Mutating a minibinder against a plasmid stabilization system protein

The surface our binder covered lay near the amino terminus of a plasmid stabilization system protein from Deinococci. It took in an extended loop and the helices that follow, with nonpolar side chains bordered by lysines and an arginine. The starting design, a minibinder of 75 residues, laid its first helix across this patch.

The target sequence: MAYTLAISKRVGKDMAGLPKEARERIIEKLKELANEPFAPGTIKLKGEASYRVRVGDYRIVFDVDTKTQTITVLAVGDRKDIYKR

The starting binder: QEPTEEQASIIADYILSVLEINGQPGLPLANVVDQLHEAGFSKEARYLLARILAKKRGASRREYEEALERIRRQQ

In silico complex, binder last:
């Protein structure tokens, strides 16, 4: 059974700052994550309940709640931009 | 703090993509748009509804047109 992606205004704003091609690739990756959040390429962030995947030069940071089968996307962005904050 | 028209359009595209990924074809999308409007996503709700209307036909289209009119009246 597929996971539900939580809608977030913050992530919508993150997407608005990205090129169209990046947005399309990120959407495709989100579709994959909804079906299999722990597929190869998903990295658990040490000491946190969150995970990370790469999409080219971009990343998606998210939480997974296996009890509710919900993925909460926390941030998307270029590697340089997401850590400079 | 208000998104530009372009930003709101992109945010709406993202929300629509997420709704489609979540596989909610039995959920009245007009109700989702109304919920977005109540939650303070009014400009984004307007763009989302317009995109839904572009894809809808018949009686389902009328439901979404009515939701858009309600949002416009509330400014």
């Amino acid at each position: 059974m597929a996971y539900t992606l939580a809608i977030s205004k913050r992530v919508g704003k993150d997407m608005a700052g990205l090129p169209k091609e990046a947005r399309e690739r990120i959407i495709e990756k989100l579709k994959e994550l909804a079906n299999e959040p722990f597929a190869p390429g998903t990295i658990k962030l040490k000491g946190e309940a969150s995970y990370r995947v790469r999409v080219g030069d971009y990343r998606i940071v998210f939480d997974v709640d296996t009890k509710t089968q919900t993925i909460t996307v926390l941030a998307v962005g270029d590697r340089k931009d997401i850590y400079k904050r | 703090q208000e998104p530009t028209e372009e930003q709101a359009s992109i945010i709406a595209d993202y929300i629509l993509s997420v709704l489609e990924i979540n596989g909610q074809p039995g959920l009245p999308l007009a109700n989702v748009v109304d919920q977005l409007h109540e939650a303070g996503f009014s400009k984004e709700a307007r763009y989302l509804l317009a995109r839904i209307l572009a894809k809808k036909r018949g009686a389902s289209r009328r439901e979404y047109e009515e939701a858009l009119e309600r949002i416009r009246r509330q400014q």

Every structure and outcome here was computed by a model, and none was measured. Each variant was built from the best design so far and compared with it.

We began with N22->L. The binder's N22, on its first helix, rested against the target's T4 and L5 and made a hydrogen bond to the L5 backbone. Predicted binding was sharply reduced, and the model found no convincing way to dock the variant. Leucine is close to asparagine in size, but its side chain cannot form hydrogen bonds, so it probably left that piece of target backbone without a partner.

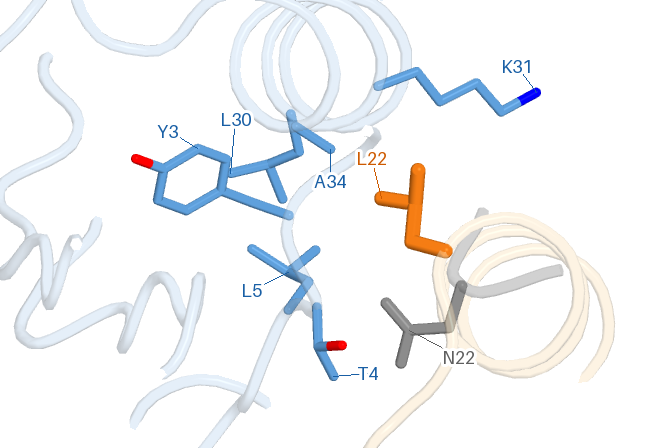
N22->L near the target's T4 and L5, with the old side chain in gray, the new one in orange and target residues in blue. In every panel, a dashed line is a polar contact in that particular model; a bond that most other predictions lack is treated as absent in the text.

Next came L19->K, on the same helix, where the leucine lay against the target's I7. This was predicted to diminish binding greatly, with no reliable arrangement of the complex. A charge is costly to shield from water, and it may have been a poor neighbor for isoleucine on an already positive surface.

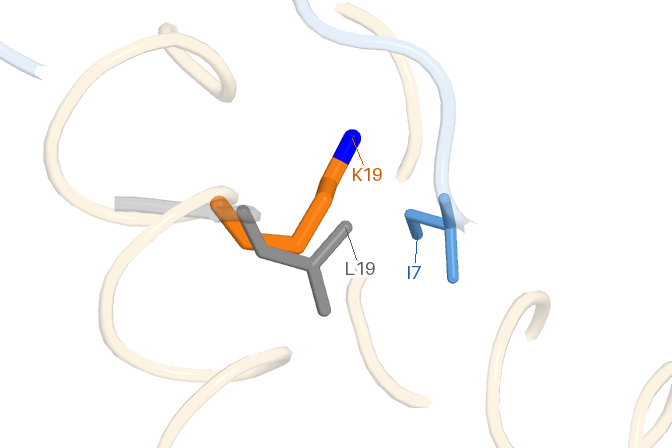
L19->K beside the target's I7, overlaid on the earlier pose.

S17->A changed a small binder residue that touched the target's I27. Predicted binding was essentially unchanged. Alanine made the same contact, suggesting that the serine hydroxyl contributed little. We stayed with the starting design.

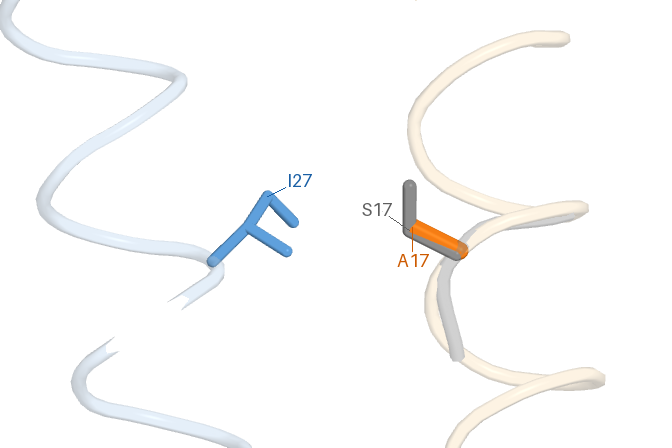
S17->A next to the target's I27.

In I11->E + I15->S, two isoleucines a helical turn apart changed together. The binder's I11 had lain over the target's G12 and K13, and its I15 against I7. The pair came out far behind in the prediction, and its placement was uncertain. Trading nonpolar side chains for polar ones probably spoiled the binding face, though this variant could not apportion the loss between them.

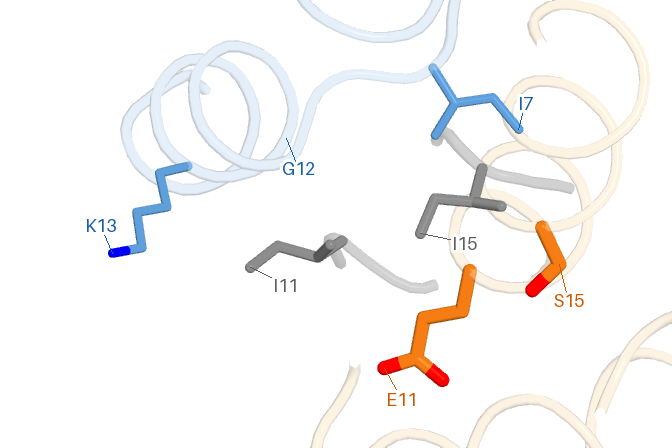
I11->E + I15->S with the target's I7, G12 and K13, shown in the earlier pose.

N22->Q returned to the asparagine that bonded to the backbone of the target's L5. The variant was expected to be a much weaker binder, and no dependable complex emerged. Glutamine offers the same amide on a chain one carbon longer, which suggests that the hydrogen bond needed the right reach as well as the right chemistry.

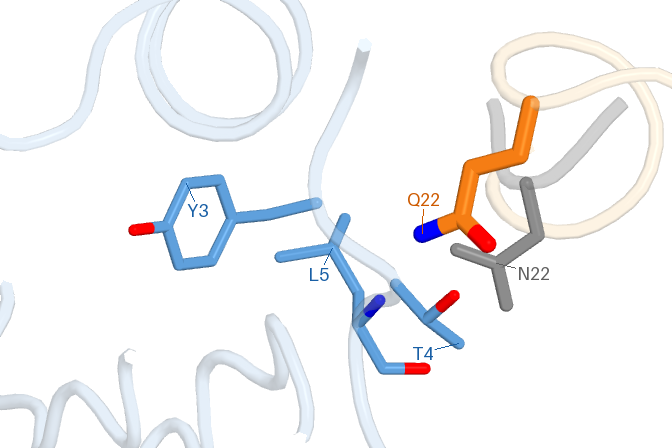
N22->Q near the target's Y3, T4 and L5, superposed on the earlier pose.

Toward the start of the helix, Q7->W replaced a glutamine that leaned on the target's A16. The mutation was expected to hurt badly. With no trustworthy pose to inspect, we could only infer that the large, rigid ring fitted poorly where a slim, flexible side chain had been.

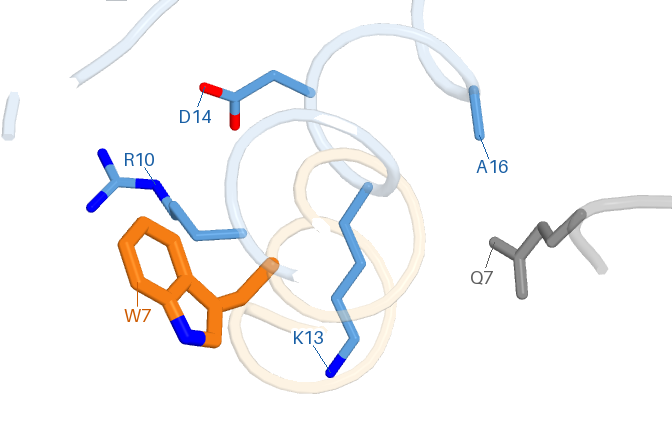
Q7->W among the target's R10, K13, D14 and A16, placed on the earlier pose.

N22->D + F41->L altered both the asparagine at the target's L5 backbone and a binder loop phenylalanine that lay against the target's K9. Predicted binding fell steeply, and the model could not settle on a complex. Aspartate keeps the shape of asparagine but cannot normally donate a hydrogen bond, while leucine offers lysine less flat surface than a ring does. Either change, or both, could have been responsible.

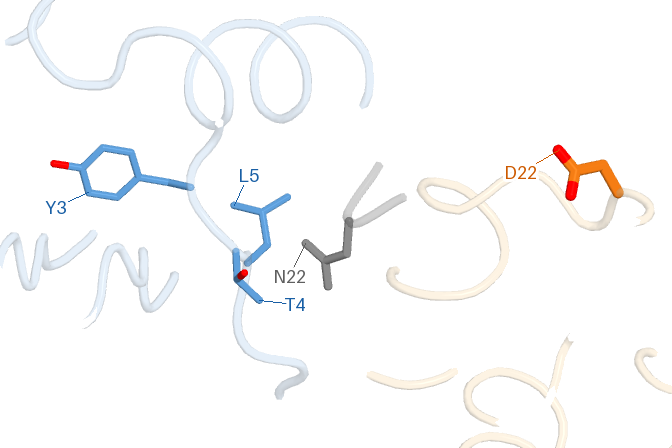
N22->D beside the target's Y3, T4 and L5, overlaid on the earlier pose.

P25->A lay in the loop after the binder's first helix, where the proline had no consistent contact with the target. This variant came out ahead in the prediction and became the best design so far. The alanine stayed off the target too, but the interface shifted elsewhere. The binder's A39 now touched I7 and formed a hydrogen bond with K9, backbone to backbone, and the backbone of its G40 also bonded to K9. Meanwhile its I11 let go of K13, and its Y14 of I27. Removing proline's constraint may have let the second helix and the following loop settle against the target.

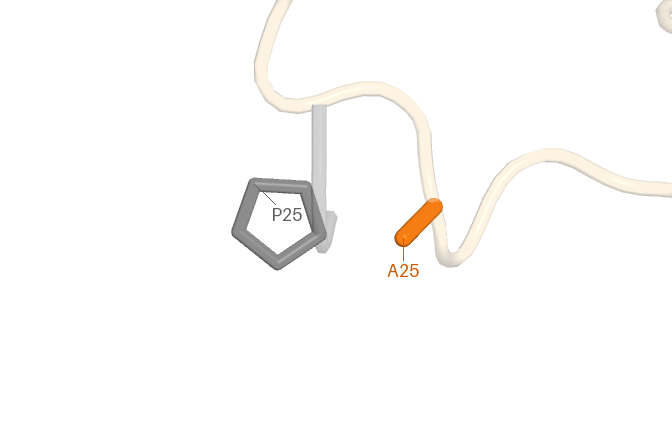
P25->A, with the old binder laid onto the new pose and no target residue close enough to draw.

With A25 in place, we came to A39->V. This alanine on the binder's second helix sat against the target's I7 and S8 and shared the backbone bond with K9. The mutation was predicted to diminish binding. Valine only grazed K9, and the binder's E44 lost a salt bridge to that lysine, although Y14 regained the target's I27. The branched side chain probably prevented the backbones from approaching closely.

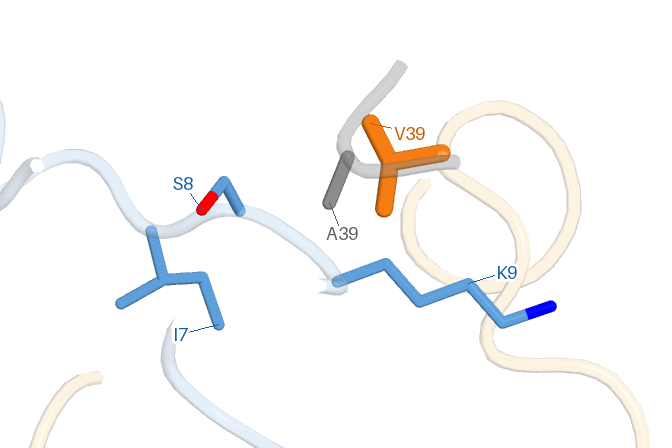
A39->V facing the target's I7, S8 and K9.

I10->R + I15->L took us back to the first helix. The binder's I10 had nestled against the target's M15, A16 and R23, and its I15 against I7. Together the mutations were expected to give a far weaker binder, and no credible docking remained. An arginine beside R23 could be repelled, and leucine's different branching could upset the fit on I7, but the two effects were not separated.

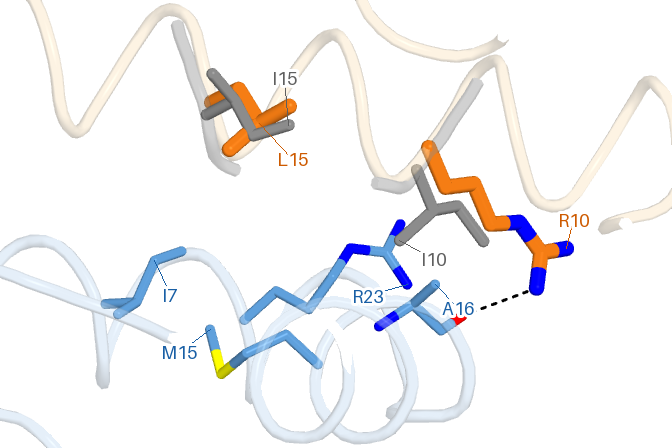
I10->R + I15->L with the target's I7, M15, A16 and R23.

L19->Y changed a leucine that by now only brushed the target's I7. Predicted binding was reduced. The tyrosine found no lasting contact, and the binder's A39 lost both its touch on I7 and its backbone bond with K9, while its I11 recovered K13. Taken with the lysine variant, this suggested that leucine helped position the neighboring parts of the binder, a job that longer side chains did less well.

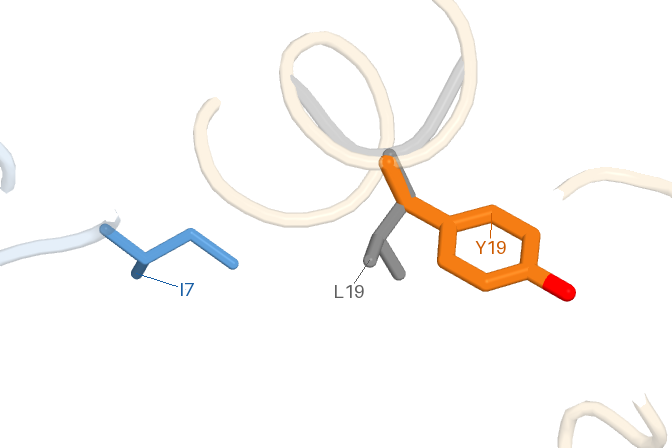
L19->Y near the target's I7.

I21->V shortened a binder side chain that fitted among the target's L5, L30 and K31. It came out a long way behind in the prediction, without a well-defined complex. Valine is just one carbon smaller, so the likely lesson was that this nonpolar hollow needed the full reach of isoleucine.

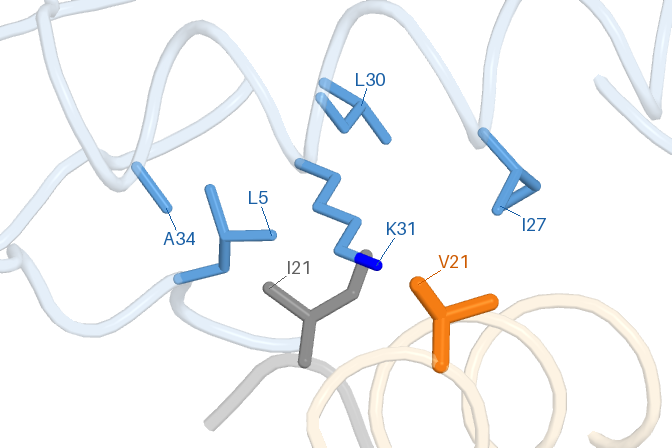
I21->V amid the target's L5, I27, L30, K31 and A34, set on the earlier pose.

I11->T changed the binder isoleucine lying over the target's G12. It was predicted to diminish binding severely, and the model could not place the variant reliably. Glycine has no side chain, leaving a shallow spot that a partner can cover. Threonine keeps isoleucine's branching but is shorter and carries a hydroxyl, so it probably made a poorer lid.

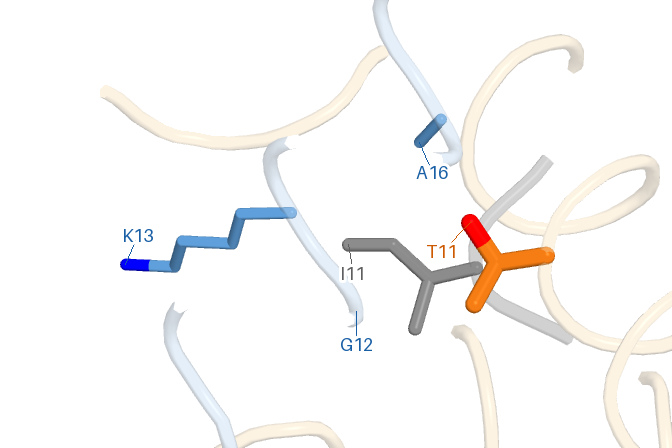
I11->T opposite the target's G12, K13 and A16.

I11->Q put a longer polar residue at the same position over G12. Predicted binding was greatly reduced here as well, with the docking left in doubt. Length was evidently not enough, which pointed to isoleucine's nonpolar character or its particular shape.

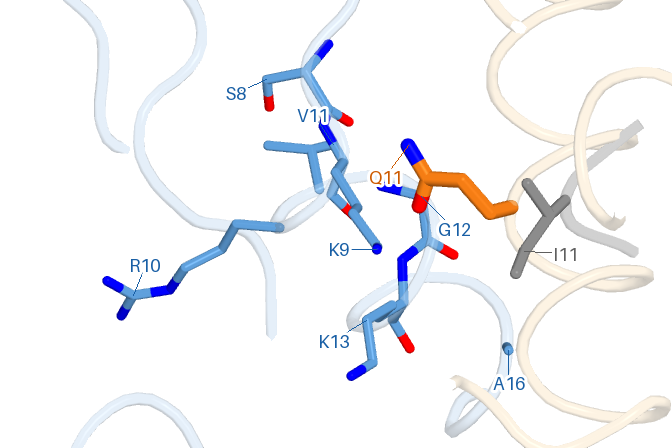
I11->Q along the target's stretch from S8 to K13 and A16, shown in the earlier pose.

G26->D + N31->E placed acidic residues in the binder's loop and second helix, at positions with no regular contact with the target. The combination was predicted to boost binding and was carried forward alongside A25. Neither new side chain engaged the target, so contacts did not explain the gain. Extra negative charge may have suited the basic patch from a distance, or steadied the binder itself, and neither mutation could be credited alone.

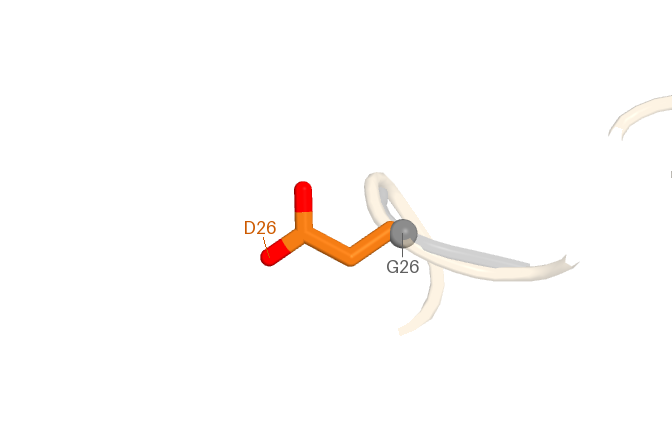
G26->D, with no target residue near enough to be shown.

On this background came I11->N, where the isoleucine now touched the target's G12, K13 and A16. We again had an expected binder that was much weaker, with no secure pose. Asparagine joined threonine and glutamine in suggesting that polar side chains, short or long, could not stand in for isoleucine on this spot.

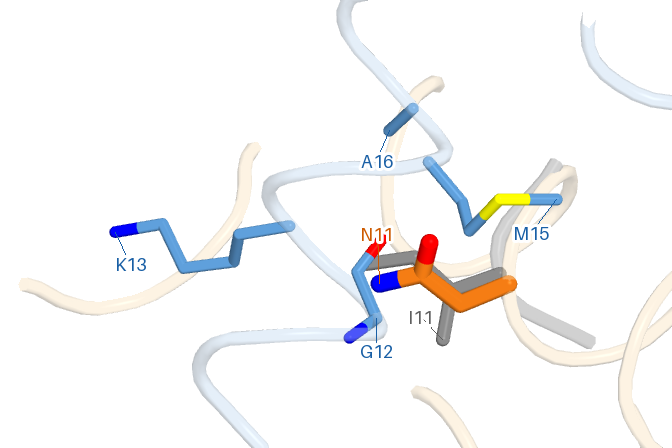
I11->N with the target's G12, K13, M15 and A16, superposed on the earlier pose.

S9->D changed a serine on the binder's first helix that had no persistent contact with the target. Predicted binding was improved by a large margin, and this became the best design so far. The aspartate stayed clear of the target too, so contacts offered no explanation. Long-range attraction to the target's lysines and arginines was one possibility. Another was a steadier helix, since negative charge is often favorable near a helix's amino end.

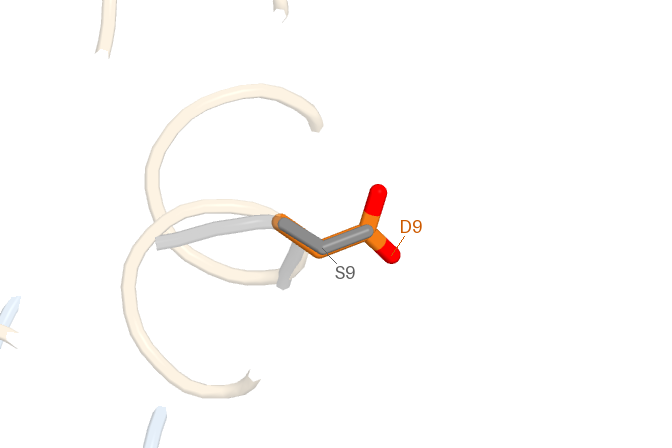
S9->D, with no target residue within drawing range.

With D9 included, I15->K replaced the binder isoleucine that pressed on the target's I7. This was expected to hurt a great deal. Lysine scarcely reached I7, and although the binder's Y14 moved into contact with it, its Q35 lost hold of I7 and its G40 lost the bond to K9. A charged, flexible side chain probably could not sustain the nonpolar cluster around the target's isoleucine.

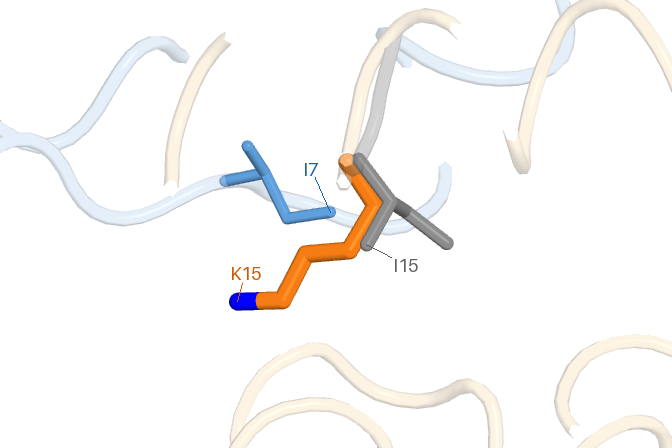
I15->K beside the target's I7.

F41->A removed the binder's aromatic ring that lay along the target's K9. The variant came out behind in the prediction. Alanine hardly touched the lysine, the bond from the binder's G40 to K9 disappeared, and its V18 parted from I7. The ring had probably covered the lysine's carbon chain and helped hold the loop in place.

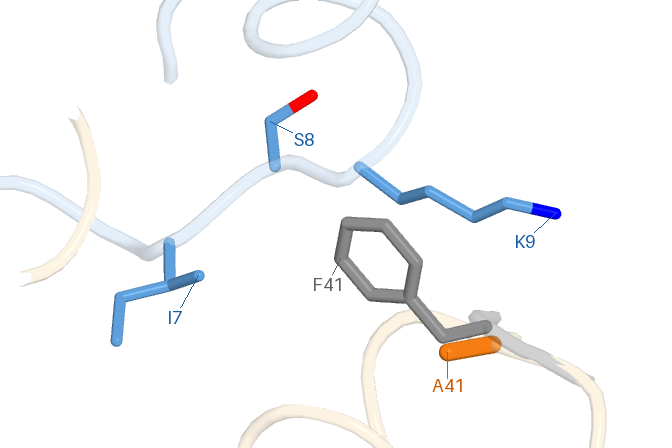
F41->A near the target's I7, S8 and K9.

The best design overall carried S9->D + P25->A + G26->D + N31->E. It came out far ahead of the start in the prediction, with a confidently modelled interface.

Its sequence: QEPTEEQADIIADYILSVLEINGQADLPLAEVVDQLHEAGFSKEARYLLARILAKKRGASRREYEEALERIRRQQ

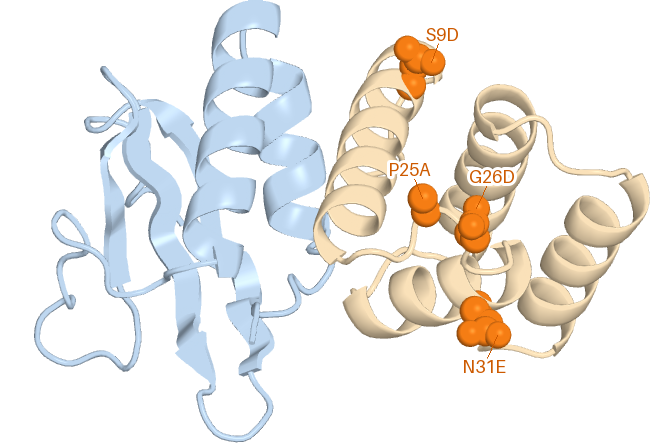
The final complex, with the target in pale blue, the binder in pale orange and the side chains that differ from the start as orange spheres.

So what did this target want? The predictions favored a closely fitted, nonpolar helical face, with the binder's I11 over the target's G12, I15 on I7, and I21 among L5, L30 and K31. The binder's I10, Y14 and V18 completed that face, though none was changed on its own. At the end of the helix they favored N22, with a short amide that reached the L5 backbone. Around the target's I7 and K9 they favored a small residue at binder position 39 and an aromatic ring at 41, flanking the backbone bond from G40. Leucine was preferred at 19, while 17 accepted serine or alanine.

The predictions argued against polar or charged replacements for the central isoleucines, against shortening I21, and against added bulk at binder positions 7, 19 and 39. Every predicted gain came from positions without steady target contact, through replacing a loop proline or adding acidic residues. The favored approach was to preserve the contact face and tune the shape and charge of the binder around it.